The target is a transcriptional regulator with this sequence: MKLVLAVIQDADAPGLIRALSENAFEVTKLASTGGFLREGNTTLMIGVGDERLAELKRIVAQACRSRTRLVTPGMPVGEQAETLINEPVEVPVGGAVMFVLGVDEFVRV

The starting antibody Fv, numbered sequentially along each of its heavy and light chains, is: VH: EVQLVESGGGLVQPGGSLRLSCATSGFTFSLLDMSWVRQAPGKGLVWIGEVNPFGDFANYTPSLKDQFTISRDNAKNTLYLQMNSLRAEDTAVYYCTRYVTRTGSPGSMFLYYWGQGTLVTVSS VL: DIQMTQSPSSLSASVGDRVTITCRASQDISKDLNWYQQKPGKAPKLLIYYASSLQSGVPSRFSGSGSGTDFTFTISSLQPEDIATYYCQQVYSSTFTFGQGTKLEIK

Backbone model:
Amino acid sequence: MKLVLAVIQDADAPGLIRALSENAFEVTKLASTGGFLREGNTTLMIGVGDERLAELKRIVAQACRSRTRLVTPGMPVGEQAETLINEPVEVPVGGAVMFVLGVDEFVRV
Amino acid sequence: EVQLVESGGGLVQPGGSLRLSCATSGFTFSLLDMSWVRQAPGKGLVWIGEVNPFGDFANYTPSLKDQFTISRDNAKNTLYLQMNSLRAEDTAVYYCTRYVTRTGSPGSMFLYYWGQGTLVTVSS
Amino acid sequence: DIQMTQSPSSLSASVGDRVTITCRASQDISKDLNWYQQKPGKAPKLLIYYASSLQSGVPSRFSGSGSGTDFTFTISSLQPEDIATYYCQQVYSSTFTFGQGTKLEIK
């Protein structure tokens, strides 16, 4: 049995939690502030059987792929709408860090 | 300007190996996942796999994972595809590509930037 | 793997015709589906993401719909420059898969 601490960007947290729930993983969201990623972070705590750890890693990797978001920064300027001054800007998003911990004992009371 | 330029394609005999390169520029390569897609002549697109920014985690289409290895050299801004035990059905144009999204959601992600492709022909 | 089945595999239509291509997923993929256009000798170009959202710069005659397992791509009035092969792609699972493609020709 493993306990996984996944540190992800806040923007990916809803999608990752949904994907984990849909695949029957138990997830606890922790409040955190940290420097592992460039922006604000969400930490998820996930209990997982050893046979499902590889599946969990793939789900996290899919939900948190390092990619760019195309952002259009503003309204067209000038007299002609077809002559846009503001080109789309690409902003890096994504990434994840996973700490995989062995569980010595699991007790339910 | 984002540029992706594949190279290293050519003729190779069955059972051979080949390493493809994708030279990149116009973006911060070391921050982004990178991917390979192939297309056999007259056939459809097949996603091969991807590698994370650090090069220490890769994910593959299951039927291809024993044959292909994706790696990267961030100092050279270059993505690689190592292909082993090549067969006639591996004849294809090989593209490197990277992911873009319009929102933060993974489901709105797509392959937006593509190279011109490099042709690999596996023939005796 | 999630299999994506496109229909038809090829079709011919006249300029001005409404063209419909379908894509069926082997399991529920929500709206995590893209449509690409590929012209001969070129890399694919994204037209539609998230089943129905039109990428910027793509003409409004292109549209997509559907969710779950059944998806539809429509060209409302076919133009000569729309000669291409069209692919759907799921991005729901950790491994992406494309449909086999639909080759569109002008009569």

Every structure and binding effect described here is a computational prediction, not a measurement.

In the starting design, heavy L32 rests against target R67 and T68, heavy P106 grazes target A63, and heavy Y113 packs against target E90 and hydrogen-bonds to it. If the binder carried heavy L32I, P106A and Y113L, would its predicted binding get stronger?

Result: No, it would weaken greatly, and the variant cannot be placed reliably on the target. Leucine lacks tyrosine's hydroxyl and isoleucine branches closer to the backbone than leucine, but neither difference can be singled out as the cause.

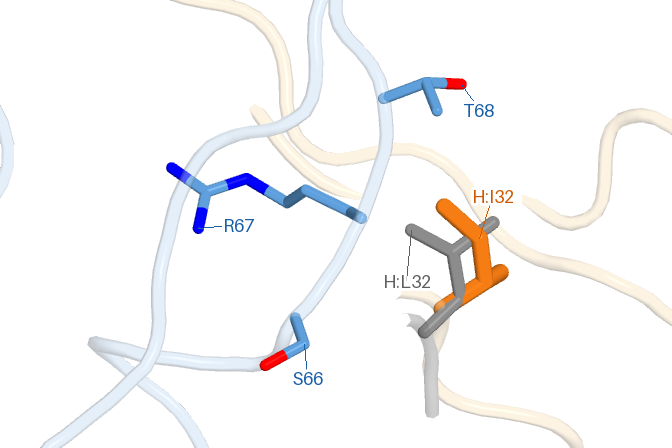
Heavy L32I is overlaid on the earlier pose beside target S66, R67 and T68, with the old side chain gray, the new one orange and the target blue. Here and below, any dashes link polar atoms that lie close in one sampled model; the text counts only contacts that most of the models share.

Heavy Y99 lies against target R65, heavy M109 against R65 and R67, and light Y92 hydrogen-bonds to target E22 and Q62. Would a variant with heavy Y99V, heavy M109L and light Y92L hurt the modelled grip?

Result: Yes, predicted binding is far weaker, with no dependable pose. Losing two tyrosines may remove both a broad surface for R65 to lie on and a polar link to E22.

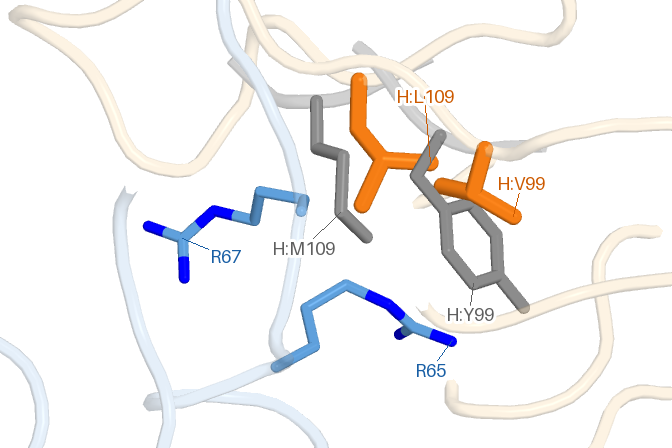
Heavy M109L and Y99V are shown with target R65 and R67.

Heavy E50 forms a salt bridge with target R65. Heavy T101 touches target R67 and R69 and pairs its backbone with T68 and L70, while light Q55 brushes target L70. What is the likely effect of heavy E50Q, heavy T101E and light Q55D?

Result: Likely a loss in binding. Heavy E101 gains salt bridges to target R67 and R69, but heavy Q50 trades its bridge to R65 for a hydrogen bond, and light D55 has no lasting contact. Removing the charge beside R65 may cost more than the new bridges return.

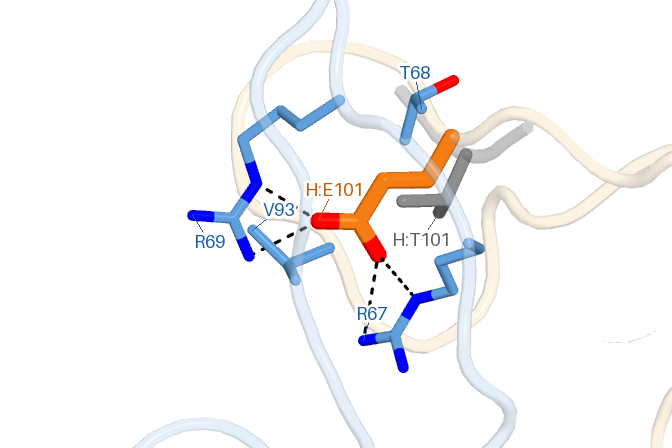
Heavy T101E is shown with target R67, T68, R69 and V93.

Heavy D33 sits against the target's R65–S66 loop and makes two kinds of hydrogen bond to the S66 backbone. Heavy F57 covers K57 and A61 on a target helix. Is a colleague right to expect poorer binding from heavy D33L with F57L?

Result: Yes, predicted binding is much poorer. Heavy L33 keeps only its contact with target R65, and heavy L57 hardly reaches A61. Heavy L31 and Y99 also lose their hold on target P92 and R65. Leucine probably replaces neither aspartate's hydrogen bonding nor the ring's reach.

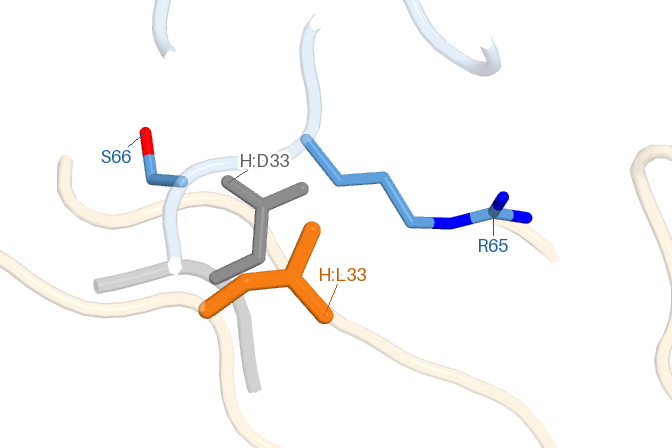
Heavy D33L is shown with target R65 and S66.

Heavy L32, D33 and T101 together contact the target from R65 to L70. Does a variant with heavy L32H, D33W and T101Q weaken or strengthen the predicted association?

Result: It weakens it severely, leaving no trustworthy pose. Tryptophan may be too bulky where aspartate meets the target backbone, though the other changes could contribute.

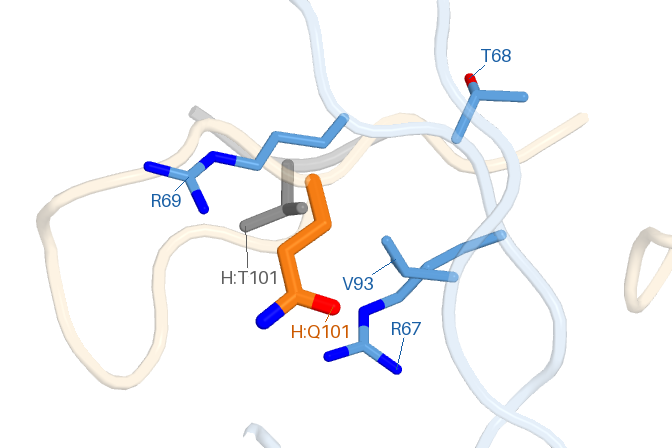
Heavy T101Q is overlaid on the earlier pose beside target R67, T68, R69 and V93.

Heavy R102 leans on target L70, heavy T103 skims target R69, and the backbone of heavy G104 hydrogen-bonds to target R67. Consider heavy R102K, T103S and G104D. Do they raise, lower or preserve predicted binding?

Result: They preserve it, and the starting design remains the best design so far. Heavy K102 and S103 keep similar contacts. Heavy D104 gives up the bond to target R67 but touches A11 and forms a salt bridge with R69, perhaps an even exchange.

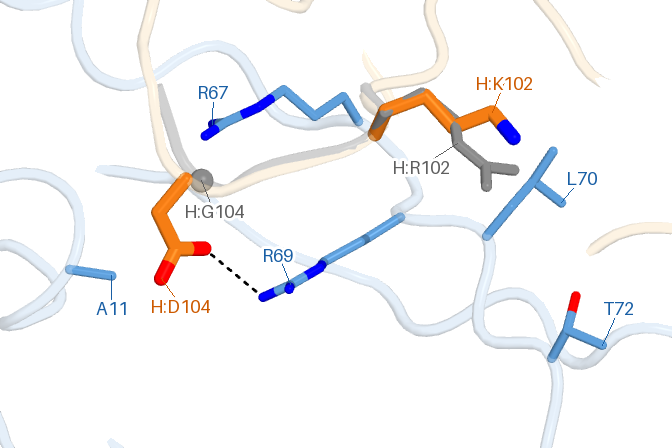
Heavy G104D and R102K are shown with target A11, R67, R69, L70 and T72.

Heavy L31 rests on target P92, heavy R98 hydrogen-bonds to target T68 and forms a salt bridge with E90, and light Q55 just reaches target L70. With heavy L31K, heavy R98H and light Q55P, would predicted binding get stronger?

Result: No, it would weaken sharply, and the pose becomes uncertain. Histidine is shorter than arginine and mostly uncharged, so it probably cannot maintain the bridge to E90. The added lysine and proline could also be responsible.

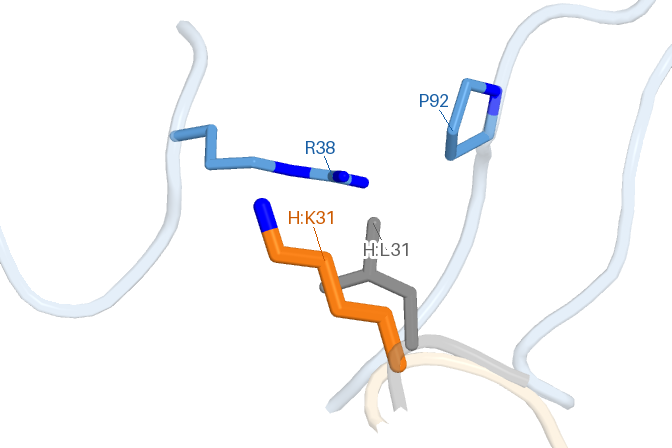
Heavy L31K is overlaid on the earlier pose beside target R38 and P92.

Heavy V100 touches target L70, heavy T101 lies against target R67 and R69, and light F96 packs against target R65. Would heavy V100A, heavy T101E and light F96Y hurt the modelled grip?

Result: No, they improve it, and all three are carried into a new best design so far. Heavy E101 forms salt bridges with target R67 and R69 while keeping its backbone pairing. Light Y96 adds a hydrogen bond to target R65. Heavy A100 still touches target L70, now joined by heavy F110.

T101E also appeared in a variant predicted to be worse, but this time heavy E50 is intact. Acidic partners for all three arginines plausibly help, although no single change can take the credit.

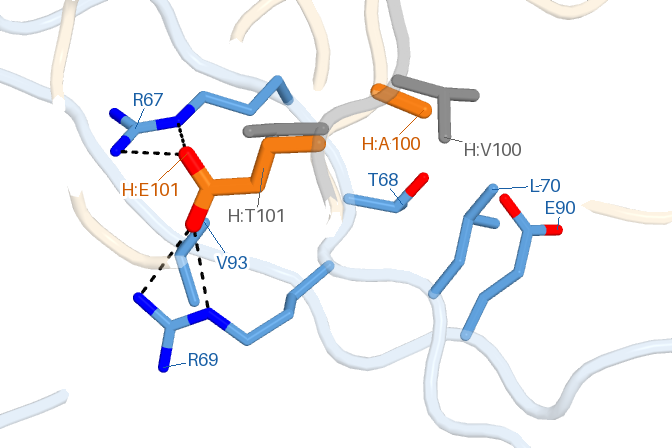
Heavy T101E and V100A are shown with target R67, T68, R69, L70, E90 and V93.

In this design, heavy R102 lies on target L70 and hydrogen-bonds to T72, while heavy A58 has no consistent target contact. What is the likely effect of heavy A58T with R102A?

Result: Likely a gain in binding, and both changes enter the best design so far. Heavy T58 still stays clear of the target, and heavy A102 only brushes R69 and L70. Neighbouring heavy T103, however, gains hydrogen bonds to the target L70 backbone. Removing a long, positive side chain may let the loop settle against this arginine-rich strand, though an indirect effect of A58T is possible.

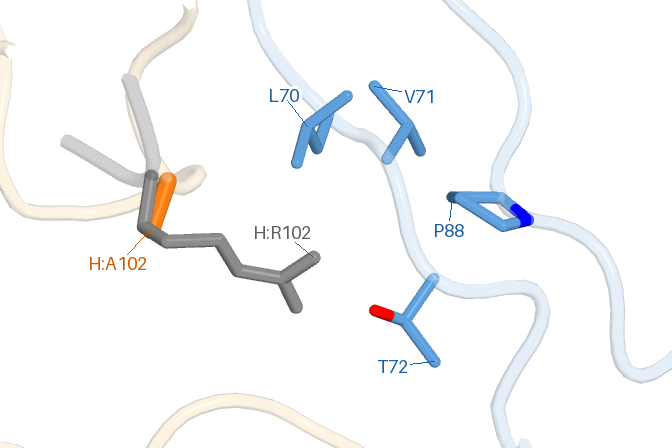
Heavy R102A is shown with target L70, V71, T72 and P88.

Heavy P53 sits against target S66, and heavy M109 against target R65 and R67. A colleague expects heavy P53K with M109L to bind more poorly than the best design so far. Is that so?

Result: Yes, the prediction agrees. Both new residues keep the same partners, so the contacts do not explain the loss.

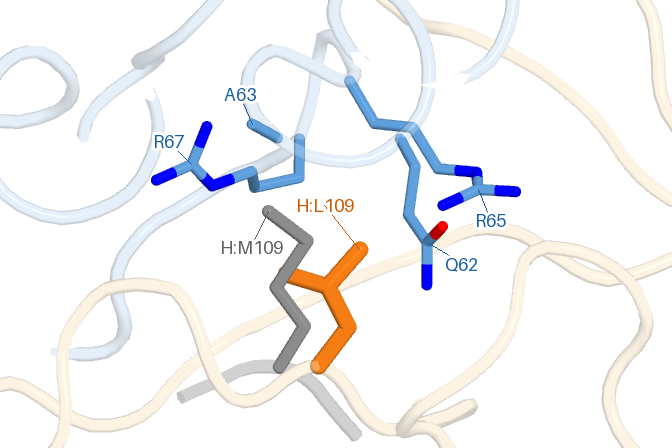
Heavy M109L is shown with target Q62, A63, R65 and R67.

Heavy T103 touches target R69 and bonds to the L70 backbone through both its main chain and its side chain. Does heavy T103S, together with P53K and M109L, weaken or strengthen the predicted association?

Result: It weakens it. Heavy S103 keeps the backbone pairing and reaches target V71 but loses the side-chain bond. Heavy E50 stops packing against target R65, and light Y92 and S94 lose hydrogen bonds to target E22 and R65. The other two changes were already unfavourable as a pair, so serine need not be the cause.

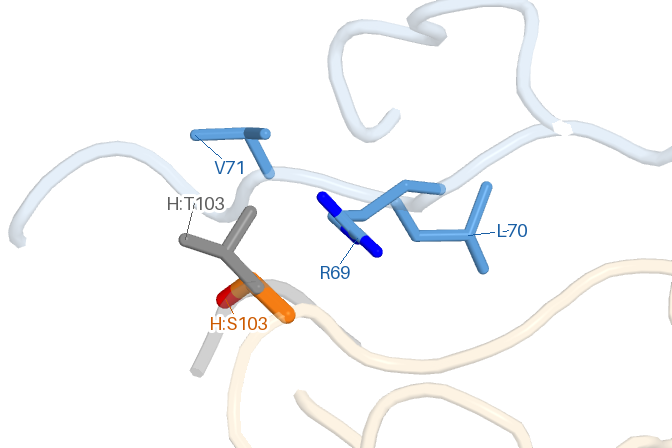
Heavy T103S is shown with target R69, L70 and V71.

Light Y96 hydrogen-bonds to target R65, while heavy P53 and T103 meet target S66 and R69–L70. Consider heavy P53K, heavy T103S and light Y96F. Do they raise, lower or preserve predicted binding?

Result: They lower it. Heavy K53 scarcely meets target S66, heavy S103 again lacks the side-chain bond, and light F96 touches target R65 without a hydrogen bond. Heavy L31 also leaves target P92. New contacts from heavy P106 to target R69 and light S94 to target Q62 apparently do not compensate.

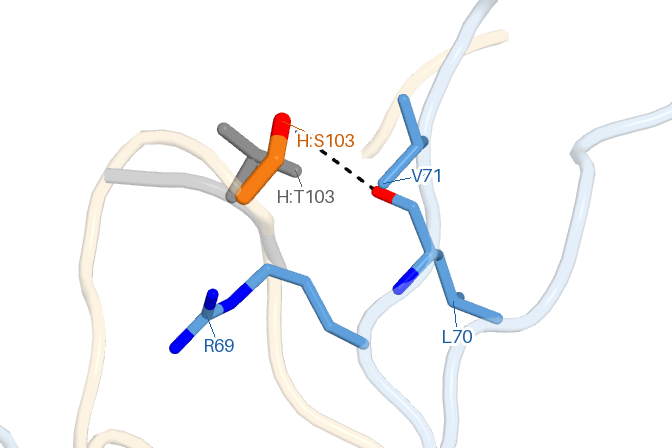
Heavy T103S is drawn beside target R69, L70 and V71.

Heavy T103 holds target R69 and L70, while heavy M109 and light Y96 both meet target R65. With heavy T103S, heavy M109L and light Y96F, would predicted binding get stronger?

Result: No, it would stay about the same, and the changes are not kept. The same two hydrogen bonds disappear, along with a few contacts elsewhere, but heavy N59 engages target Q62 and heavy E101 reaches target V93. Each substitution thus seems tolerable in this setting. That casts suspicion on P53K, shared by the three preceding variants and absent here.

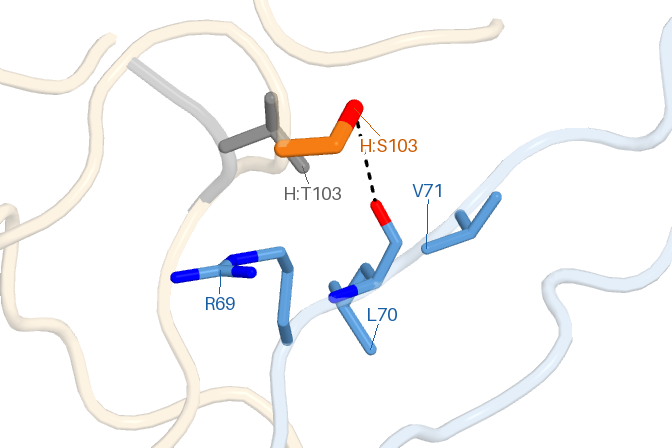
Heavy T103S appears with target R69, L70 and V71.

Heavy P53 touches target S66, heavy A102 grazes target R69 and L70, and heavy Y112 lies against target L70. Would heavy P53Q, A102P and Y112T hurt the modelled grip?

Result: Yes, greatly, and no convincing pose emerges. Proline could distort the loop between heavy E101 and T103, which both pair with the target backbone, while threonine offers L70 less surface than tyrosine. Either explanation is tentative.

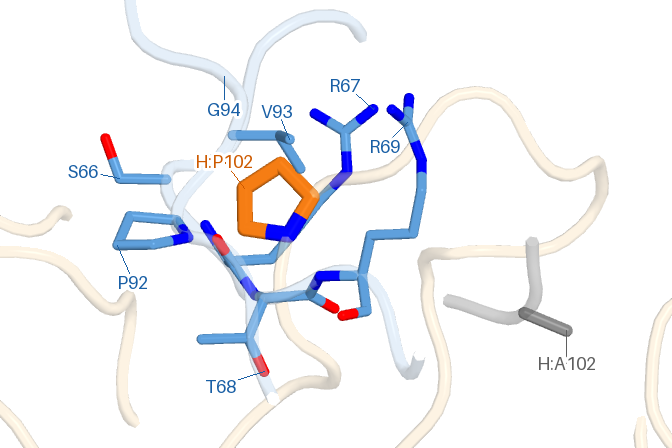
Heavy A102P is overlaid on the earlier pose beside target S66–R69 and P92–G94.

Heavy D33 bonds to target S66, heavy F110 rests on target L70, and heavy Y113 rests on target E90. What is the likely effect of heavy D33Y, F110V and Y113K?

Result: Likely a large loss in binding. Heavy Y33 touches only target R65, and heavy V110 and K113 make no lasting contact, even though lysine could in principle pair with E90. Neighbouring contacts rearrange, with heavy P53 leaving target S66 and heavy L31 bonding there. All three replacements of D33 have accompanied large predicted losses, suggesting that this loop needs a small polar partner.

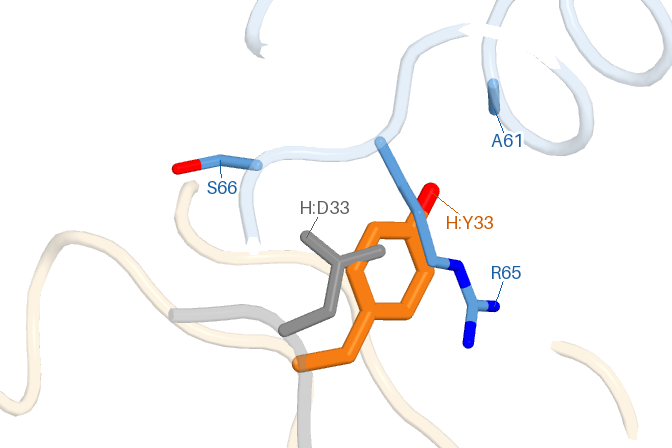
Heavy D33Y is shown with target A61, R65 and S66.

Heavy F57 now spans target K57, R58 and A61, while light S56 only skims target T72. Should a colleague expect poorer binding from heavy F57E with light S56Y?

Result: Yes, predicted binding is far poorer. Light Y56 gains contacts with target T72, I85 and P88 and a hydrogen bond to the N86 backbone, but heavy E57 barely reaches target K57. As with F57L, losing the ring may be the problem. Lysine and arginine have long hydrocarbon stems, and on this helix they seem to suit an aromatic face better than an opposite charge.

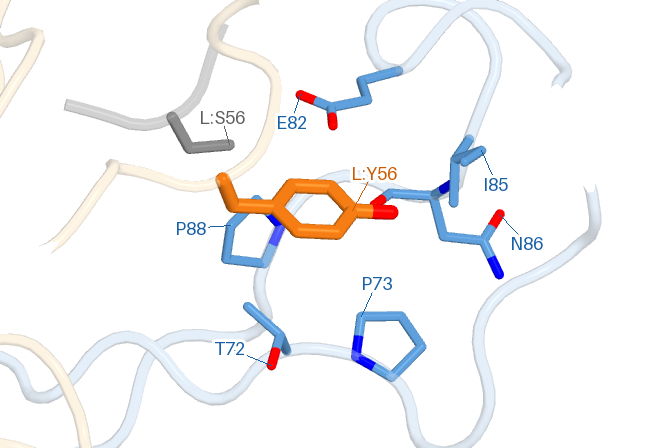
Light S56Y is shown with target T72, P73, E82, I85, N86 and P88.

Heavy P53 rests on target S66, and heavy L111 has no regular target contact. Does heavy P53K with L111F weaken or strengthen the predicted association?

Result: It does neither, and the changes are not kept. Heavy K53 only grazes target S66, and heavy F111 stays off the target. Heavy Y99 and E101 gain packing against target R67, while heavy T103 loses its backbone pairing with L70. Any penalty from P53K therefore seems to depend on the changes that accompany it.

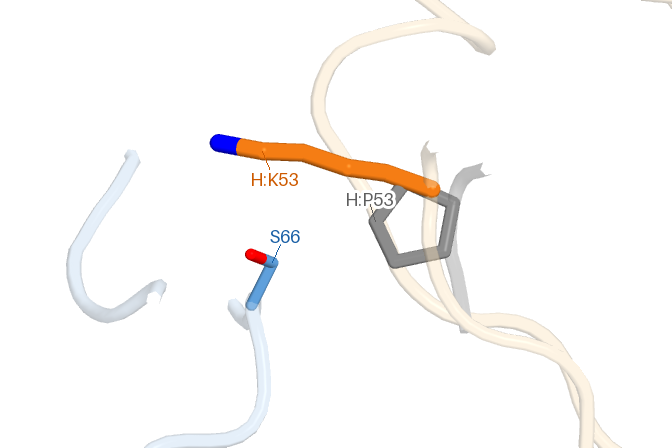
Heavy P53K is shown with target S66.

The best design overall carries heavy A58T, V100A, T101E and R102A with light F96Y. It has a confidently modelled interface and is predicted to bind far better than the start. Its sequence is: VH: EVQLVESGGGLVQPGGSLRLSCATSGFTFSLLDMSWVRQAPGKGLVWIGEVNPFGDFTNYTPSLKDQFTISRDNAKNTLYLQMNSLRAEDTAVYYCTRYAEATGSPGSMFLYYWGQGTLVTVSS VL: DIQMTQSPSSLSASVGDRVTITCRASQDISKDLNWYQQKPGKAPKLLIYYASSLQSGVPSRFSGSGSGTDFTFTISSLQPEDIATYYCQQVYSSTYTFGQGTKLEIK

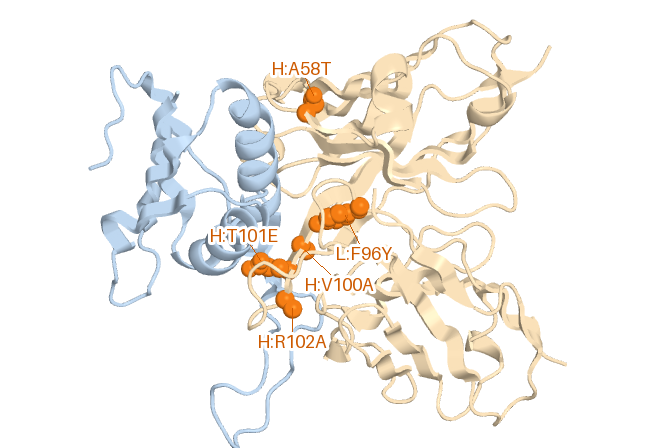
The final complex shows the target in pale blue, the binder in pale orange and the side chains that differ from the start as orange spheres.

Against this target, the predictions favor a binder built around the stretch from R65 to L70. Its arginines suit acidic partners: heavy E50 for R65, and heavy E101 for R67 and R69. Heavy Y99, heavy M109 and light Y96 surround R65, though leucine at heavy 109 and phenylalanine at light 96 can be tolerated. The exposed target backbone suits a small polar residue, heavy D33, at S66, and backbone pairing from heavy Y99, E101 and T103 at T68 and L70, with small alanines in between.

Around this core, the favored design keeps aromatic rings at heavy F57 for the target helix and at heavy F110 and Y112 for target L70. Heavy R98 and Y113 meet target E90, heavy L31 and L32 give nonpolar contact at target P92 and R67–T68, and light Y92 to S94 hydrogen-bond to target Q62, with Y92 also reaching E22.

The predictions argue against bulky or nonpolar residues at heavy 33, removing the charge at heavy 50 or 98, stripping away the aromatic rings, and placing proline in the paired part of the heavy loop. Lysine at heavy 53 brings no predicted gain. Because the changes were always made in combination, each of these preferences is an inference.